# Designing a helical minibinder against Euzebya signal peptidase

The target is a signal peptidase from Euzebya, or possibly one domain of it, from the enzyme family that removes signal peptides from exported proteins. The site is a surface of strands and loops, and the binder is an 87-residue miniprotein that lays two helices against it.

Target sequence: MAVLLAVLLGTARLVTLPRVTVEGPSMLPTLLPGDRLLVLPGPVRPGCLVVVSHPRNPGLLLVKRADAVDRRTVTVRGDNPSASTDSRHFGPVPRRLVLGRPVYRYSPADRSGWLWST

Starting binder: DEEEEEEELEEEFLAWLEEQDRIMERYFRAMEEVVRELKEERGASAEEIRRELEMFRRIYRLMYRDYRDELEAEVNERLRRFRRAAL

This is the structural model for those sequences.
């Protein structure tokens, strides 16, 4: 279950970074269930990790990889295709539903670190 | 008139872009604080923390440049639609 961060809704007051917890196996082996991530707003490029709001279930957040990016939409894929519900199932995601980029895994400690090269 | 309205709209978009710069700087500083605290709690040296945050600053500048380009493109698209609607 994705964590919905109220901080994203109150941008004028933000001093707290958005955080998400990875649920399920869709991003294996890149991200493990239970990994906790810090999220920044930022550009979406093919190959980057993204947090998106599910286009058919508002409030459900997904962590996926951007596969194709155009002006209006982002096509997303899980890194573990057999265990991922992604754009193969719900189509490209409107850009307005892309909430940010996971950039740092802060938990668990033994796998913590920057996500730039994943 | 149309030119005056366009200039006012452009000024509003430029001010909005500058506000986004300030908001992104606050996100950047918040990230530095969280990473510093986590690393300190886990026993990292001040030197190690400084090196990691310097790397983050360099990467952030590249990321934000790209983000800023996307925001500017959106502004320019809205100005183009305004000009077409005014014709």
């Amino acid at each position: 279950m994705a964590v919905l961060l109220a901080v994203l809704l109150g941008t004028a007051r933000l001093v707290t970074l958005p955080r998400v917890t990875v649920e399920g196996p869709s991003m294996l082996p890149t991200l493990l269930p239970g990994d906790r991530l810090l999220v920044l707003p930022g550009p979406v490029r093919p190959g980057c990790l993204v947090v998106v709001s599910h286009p058919r279930n508002p409030g459900l957040l997904l962590v996926k990889r951007a596969d194709a990016v155009d002006r209006r939409t982002v096509t997303v894929r899980g890194d573990n295709p057999s265990a991922s519900t992604d754009s193969r199932h719900f189509g490209p995601v409107p850009r307005r539903l892309v909430l940010g980029r996971p950039v740092y895994r802060y938990s668990p400690a033994d796998r913590s670190g920057w996500l730039w090269s994943t | 008139d149309e030119e005056e309205e366009e200039e006012e709209l452009e000024e509003e978009f430029l001010a909005w872009l500058e506000e986004q710069d300030r908001i992104m700087e606050r996100y950047f500083r918040a990230m530095e604080e969280v990473v510093r605290e986590l690393k300190e709690e886990r026993g990292a040296s001040a030197e190690e923390i400084r090196r990691e945050l310097e790397m983050f600053r360099r990467i952030y500048r590249l990321m934000y440049r790209d983000y800023r380009d996307e925001l500017e493109a959106e502004v320019n698209e809205r100005l183009r639609r305004f000009r077409r609607a005014a014709l």

Every structure and outcome here is computed, so statements about binding are predictions with no affinity measurements behind them. Each design is compared with the parent, meaning the best sequence up to that point.

## The tryptophans and the proline loop

The first design combines I59M and E77D, and predicted binding is unchanged. Methionine at 59, in helix 2, rests on target W116 as isoleucine does, while position 77 gives up only a marginal contact with target R71. The pose shifts, with gains on helix 1 and losses on helix 2. Both mutations seem tolerated together, but the starting sequence remains the parent.

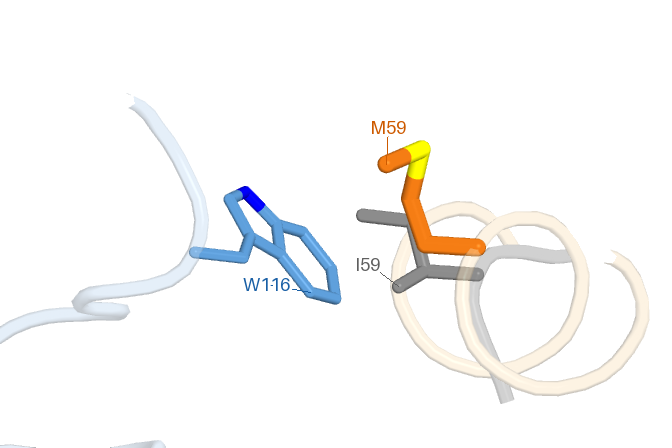
I59M beside target W116, with the old side chain in gray, the new one in orange and the target in blue. These views use one predicted model apiece and draw its polar contacts as dashes; only those that persist from model to model count as bonds in the text.

Y67N scores far below the parent. This helix 2 tyrosine lies against target G42 and P43, and with asparagine the binder cannot be placed reliably. Aromatic rings stack well on proline, and a small amide probably cannot cover the same surface.

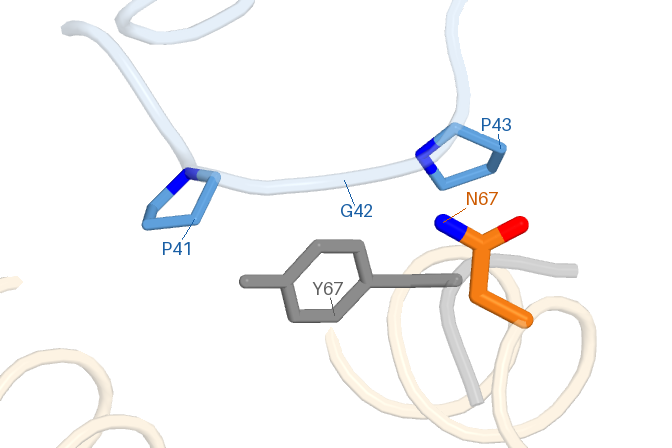
Y67N with target P41, G42 and P43.

With M24K and A30Y in helix 1, the modelled interface deteriorates sharply. In the parent, M24 touches target P41 and A30 sits against target L17, whereas the variant has no convincing docking arrangement. A charge on a nonpolar contact could be responsible, as could a bulky ring where alanine fits.

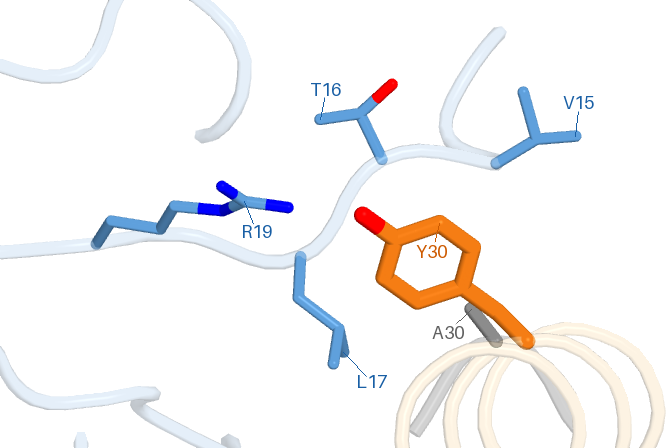
A30Y, overlaid on the parent's pose, with target V15, T16, L17 and R19.

E52S is predicted to be strongly deleterious. The helix 2 glutamate hydrogen-bonds to target W114, and replacing it leaves the binder's position uncertain. Serine can also form hydrogen bonds, but it is probably too short to reach this partner.

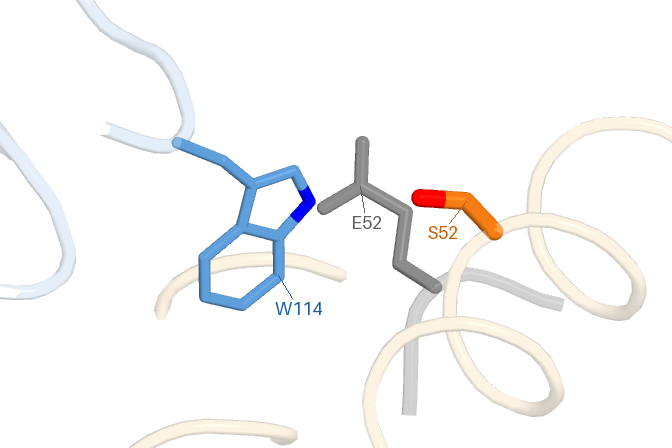
E52S next to target W114.

Predicted binding is greatly reduced by L38K. Binder L38, in helix 1, presses against target Y106, and the lysine version yields no dependable complex. The aromatic surface likely suits a compact, branched hydrocarbon better than a flexible chain ending in a charge.

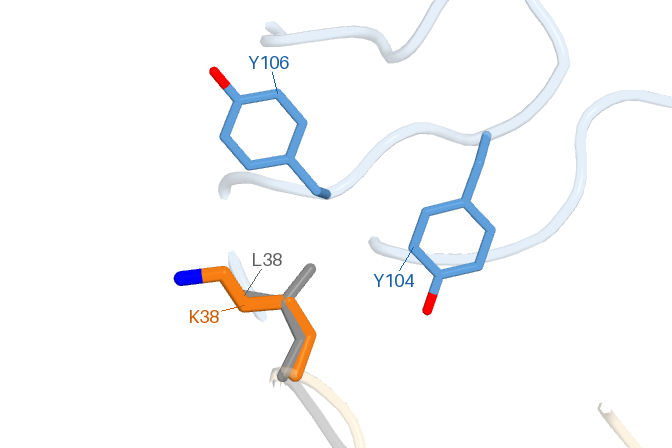
Binder mutation L38K, overlaid on the parent's pose, with target Y104 and Y106.

Y67F scores below the parent, though by less than Y67N. Phenylalanine keeps the ring that covers target G42 and P43, yet the docking is again uncertain. Together, the two substitutions suggest that both ring and hydroxyl matter, although the contacts show no hydrogen bond to explain the hydroxyl's role.

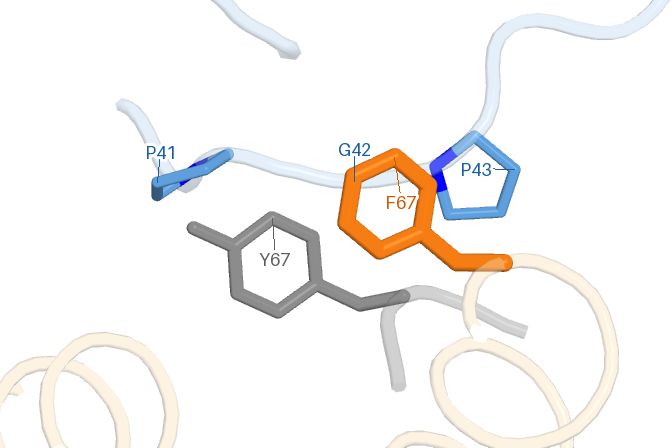
Y67F with target P41, G42 and P43.

## The helix faces and the strand surface

I23E improves predicted binding and becomes the new parent. Neither residue at this helix 1 position touches the target consistently, and the only contact change is that binder V34 leaves target L17. Removing an exposed hydrophobic side chain might discourage competing poses, but the contacts do not explain the gain.

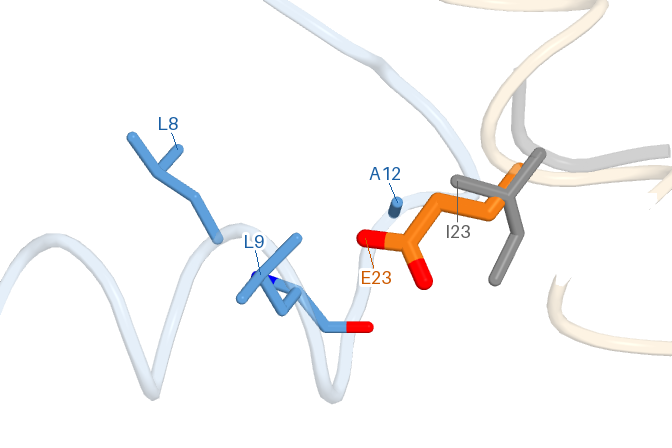
I23E with target L8, L9 and A12.

On this new parent, F56M is predicted to be highly deleterious. The phenylalanine in helix 2 sits among target L40, W114 and W116, and methionine gives no trustworthy pose. Hydrophobicity alone appears insufficient here, perhaps because a flat, rigid ring fits against the tryptophans better than a flexible chain.

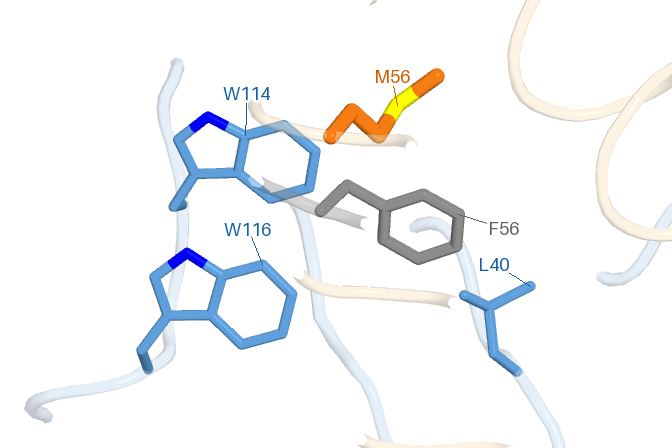
F56M among target L40, W114 and W116.

R78V scores well below the parent, by a large margin. The helix 2 arginine has no regular target partner, while valine picks up target V3 and binder A30 loses target L17. The new hydrophobic spot may encourage a poorer arrangement, or valine may weaken the helix. An added contact does not guarantee a better design.

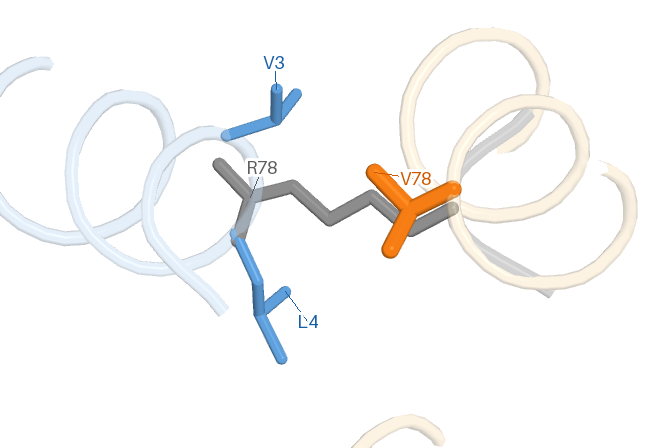
R78V with target V3 and L4, the old binder overlaid on the new pose.

The modelled interface deteriorates when E12Q and V34I are combined in helix 1. Position 12 goes from no stable contact to grazing target A2, and I34 keeps target L38 while also reaching R19. The pose moves, and binder M31 loses target L17 and W114 despite some gains elsewhere. The extra bulk at 34 might displace M31, but this design cannot separate the two mutations.

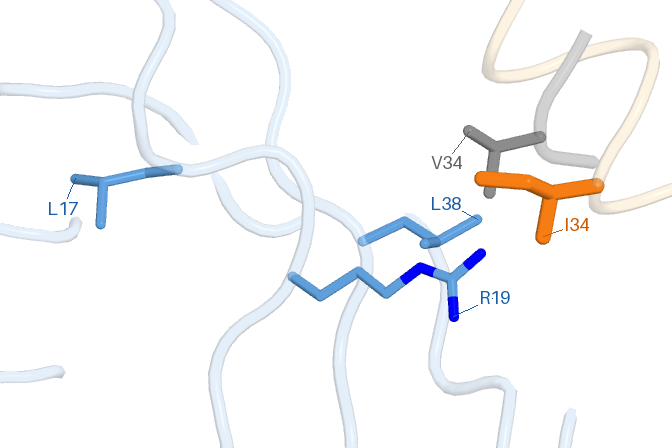
V34I with target L17, R19 and L38.

R42V greatly reduces predicted binding. The helix 1 arginine hydrogen-bonds to the backbone of target Y106 and to S112, and also leans on A109. With valine, no reliable placement emerges, presumably because it has neither the reach nor the hydrogen-bond donors to hold this edge of the site.

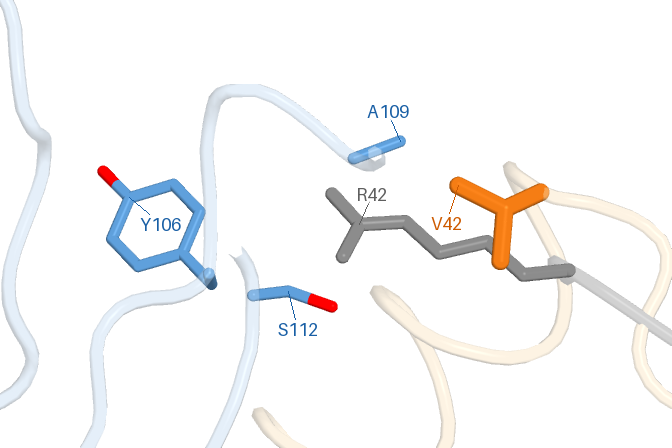
R42V with target Y106, A109 and S112.

## The arginine rim and the hydrophobic center

E70Q is predicted to be neutral, so the parent stays. The helix 2 glutamate, paired with target R45 in the starting design, forms a salt bridge with target R95 in this parent. Glutamine holds no lasting contact, and binder Y27 also slips off target L17. A salt bridge that switches partners so readily probably contributes little.

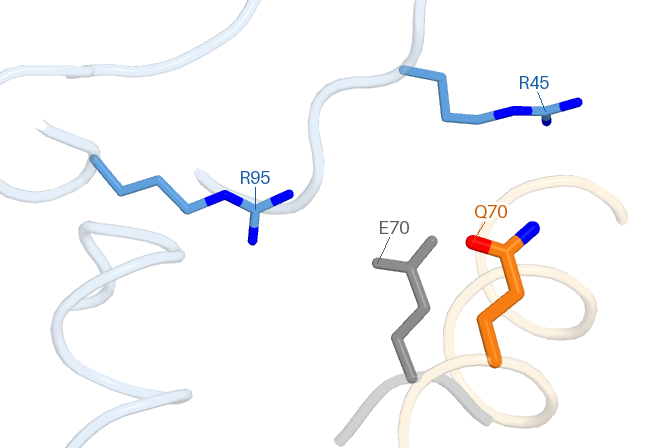
E70Q with target R45 and R95.

W16S with D66E scores above the parent, and both are carried forward. Position 16, in helix 1, has no persistent target contact before or after. In helix 2, D66 has a salt bridge to target R45 that E66 does not keep, and binder E70 loses target R95. Meanwhile, binder E52 and L53 gain packing against target W114, and M24 reaches target G42. The improved packing may outweigh the lost ion pairs, but neither mutation can be credited alone.

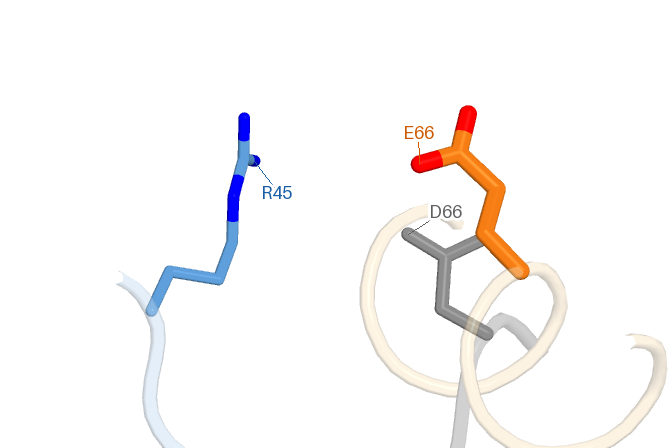
D66E beside target R45.

Predicted binding falls steeply with I59A. Alanine loses isoleucine's contact with target W116, and although binder F56 now touches that tryptophan, F28 loses target L40 and M31 loses target L38 and L40. Since methionine was tolerated earlier, position 59 seems to need nonpolar bulk more than one exact shape.

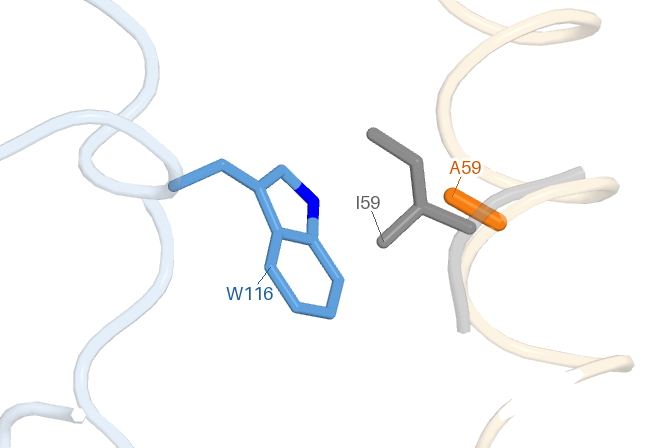
I59A beside target W116.

The pair Y27L and E52V is predicted to be severely deleterious. In the parent, Y27 on helix 1 covers target V15 and P41, while E52 both touches and hydrogen-bonds to target W114. The variant cannot be docked with confidence. Like serine, valine at 52 lacks the long carboxylate side chain, which could account for the drop, so the cost of Y27L itself remains unknown.

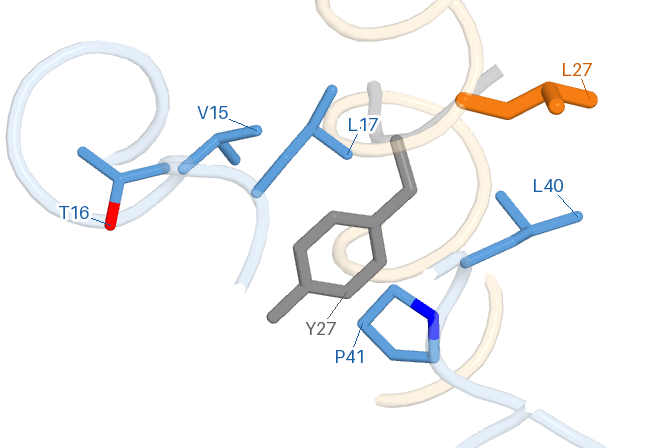
Y27L, overlaid on the parent's pose, with target V15, T16, L17, L40 and P41.

With M63D the modelled interface improves, and this design becomes the parent. M63 in helix 2 starts out on target W116, but by this stage it lies against target R45 and R101. Aspartate keeps the packing on R45 and forms salt bridges with both arginines, so matching their charge is the likely benefit. Binder E10 and L71 also engage target R71, while binder E74 loses that partner, F56 leaves target L40 and E52 loses its packing on W114.

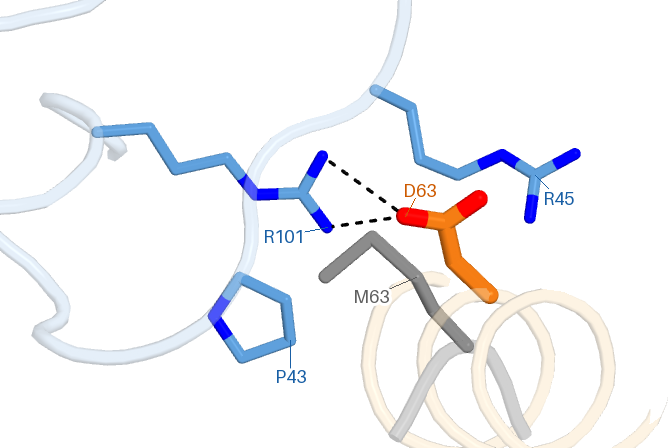
M63D with target P43, R45 and R101.

## The binder's amino-terminal end

D1S leaves predicted binding essentially unchanged and is not kept. Neither side chain at this terminal loop position holds on to the target. Binder E52 regains its packing on target W114 and E10 loses its salt bridge to target R71, with no apparent net effect.

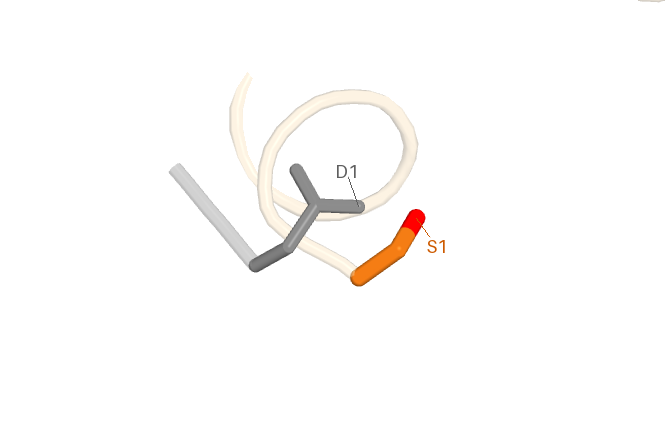
D1S, with the old binder overlaid on the new pose and no target residue close enough to draw.

E12Q on its own scores level with the parent, which is retained. Position 12 stays clear of the target either way, and binder E52 again picks up packing on target W114. This points toward V34I as the cause of the earlier pair's decline, although the parent has changed since then.

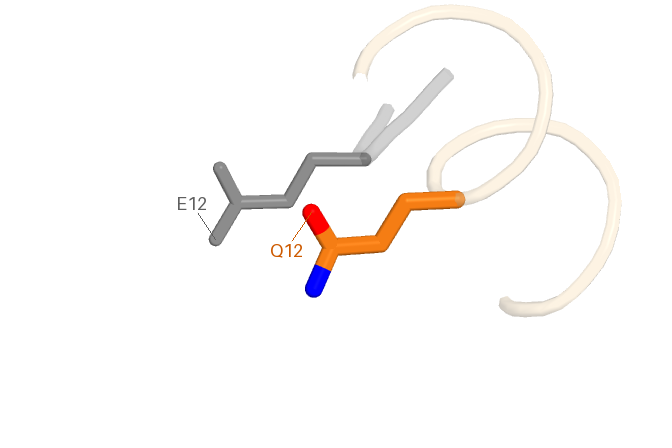
E12Q, with no target residue near enough to be shown.

## The whole interface

The best design carries W16S, I23E, M63D and D66E. It scores far above the starting binder, and its interface is predicted with confidence.

Final binder: DEEEEEEELEEEFLASLEEQDREMERYFRAMEEVVRELKEERGASAEEIRRELEMFRRIYRLDYREYRDELEAEVNERLRRFRRAAL

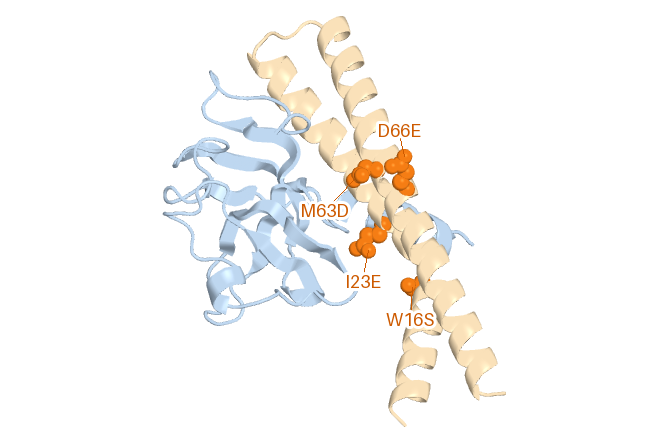
The final complex, with the target in pale blue, the binder in pale orange and the side chains that differ from the start as orange spheres.

The predictions favor a hydrophobic center over target L38, L40, Y104, Y106, W114 and W116. On the binder, that means leucine at 38, an aromatic ring at 56 and a large nonpolar side chain at 59. Binder M31, V35 and Y60 also cover this surface, though none was mutated. Beside the target's proline loop, tyrosine at 67 is preferred to both phenylalanine and asparagine.

Around that center, the models favor specific polar partners: arginine at binder position 42 for target S112 and the Y106 backbone, glutamate at 52 for target W114, and aspartate at 63 for target R45 and R101. The salt bridges from binder positions 66 and 70 look dispensable. Away from the contact surface, the preference is for polar residues, such as glutamate at 23 and arginine at 78.

The predictions argue against shortening the side chains at 42, 52 or 59, putting lysine at 38, or losing the rings at 56 and 67. Extra bulk at 30 or 34 also deserves caution, though that evidence comes only from paired mutations.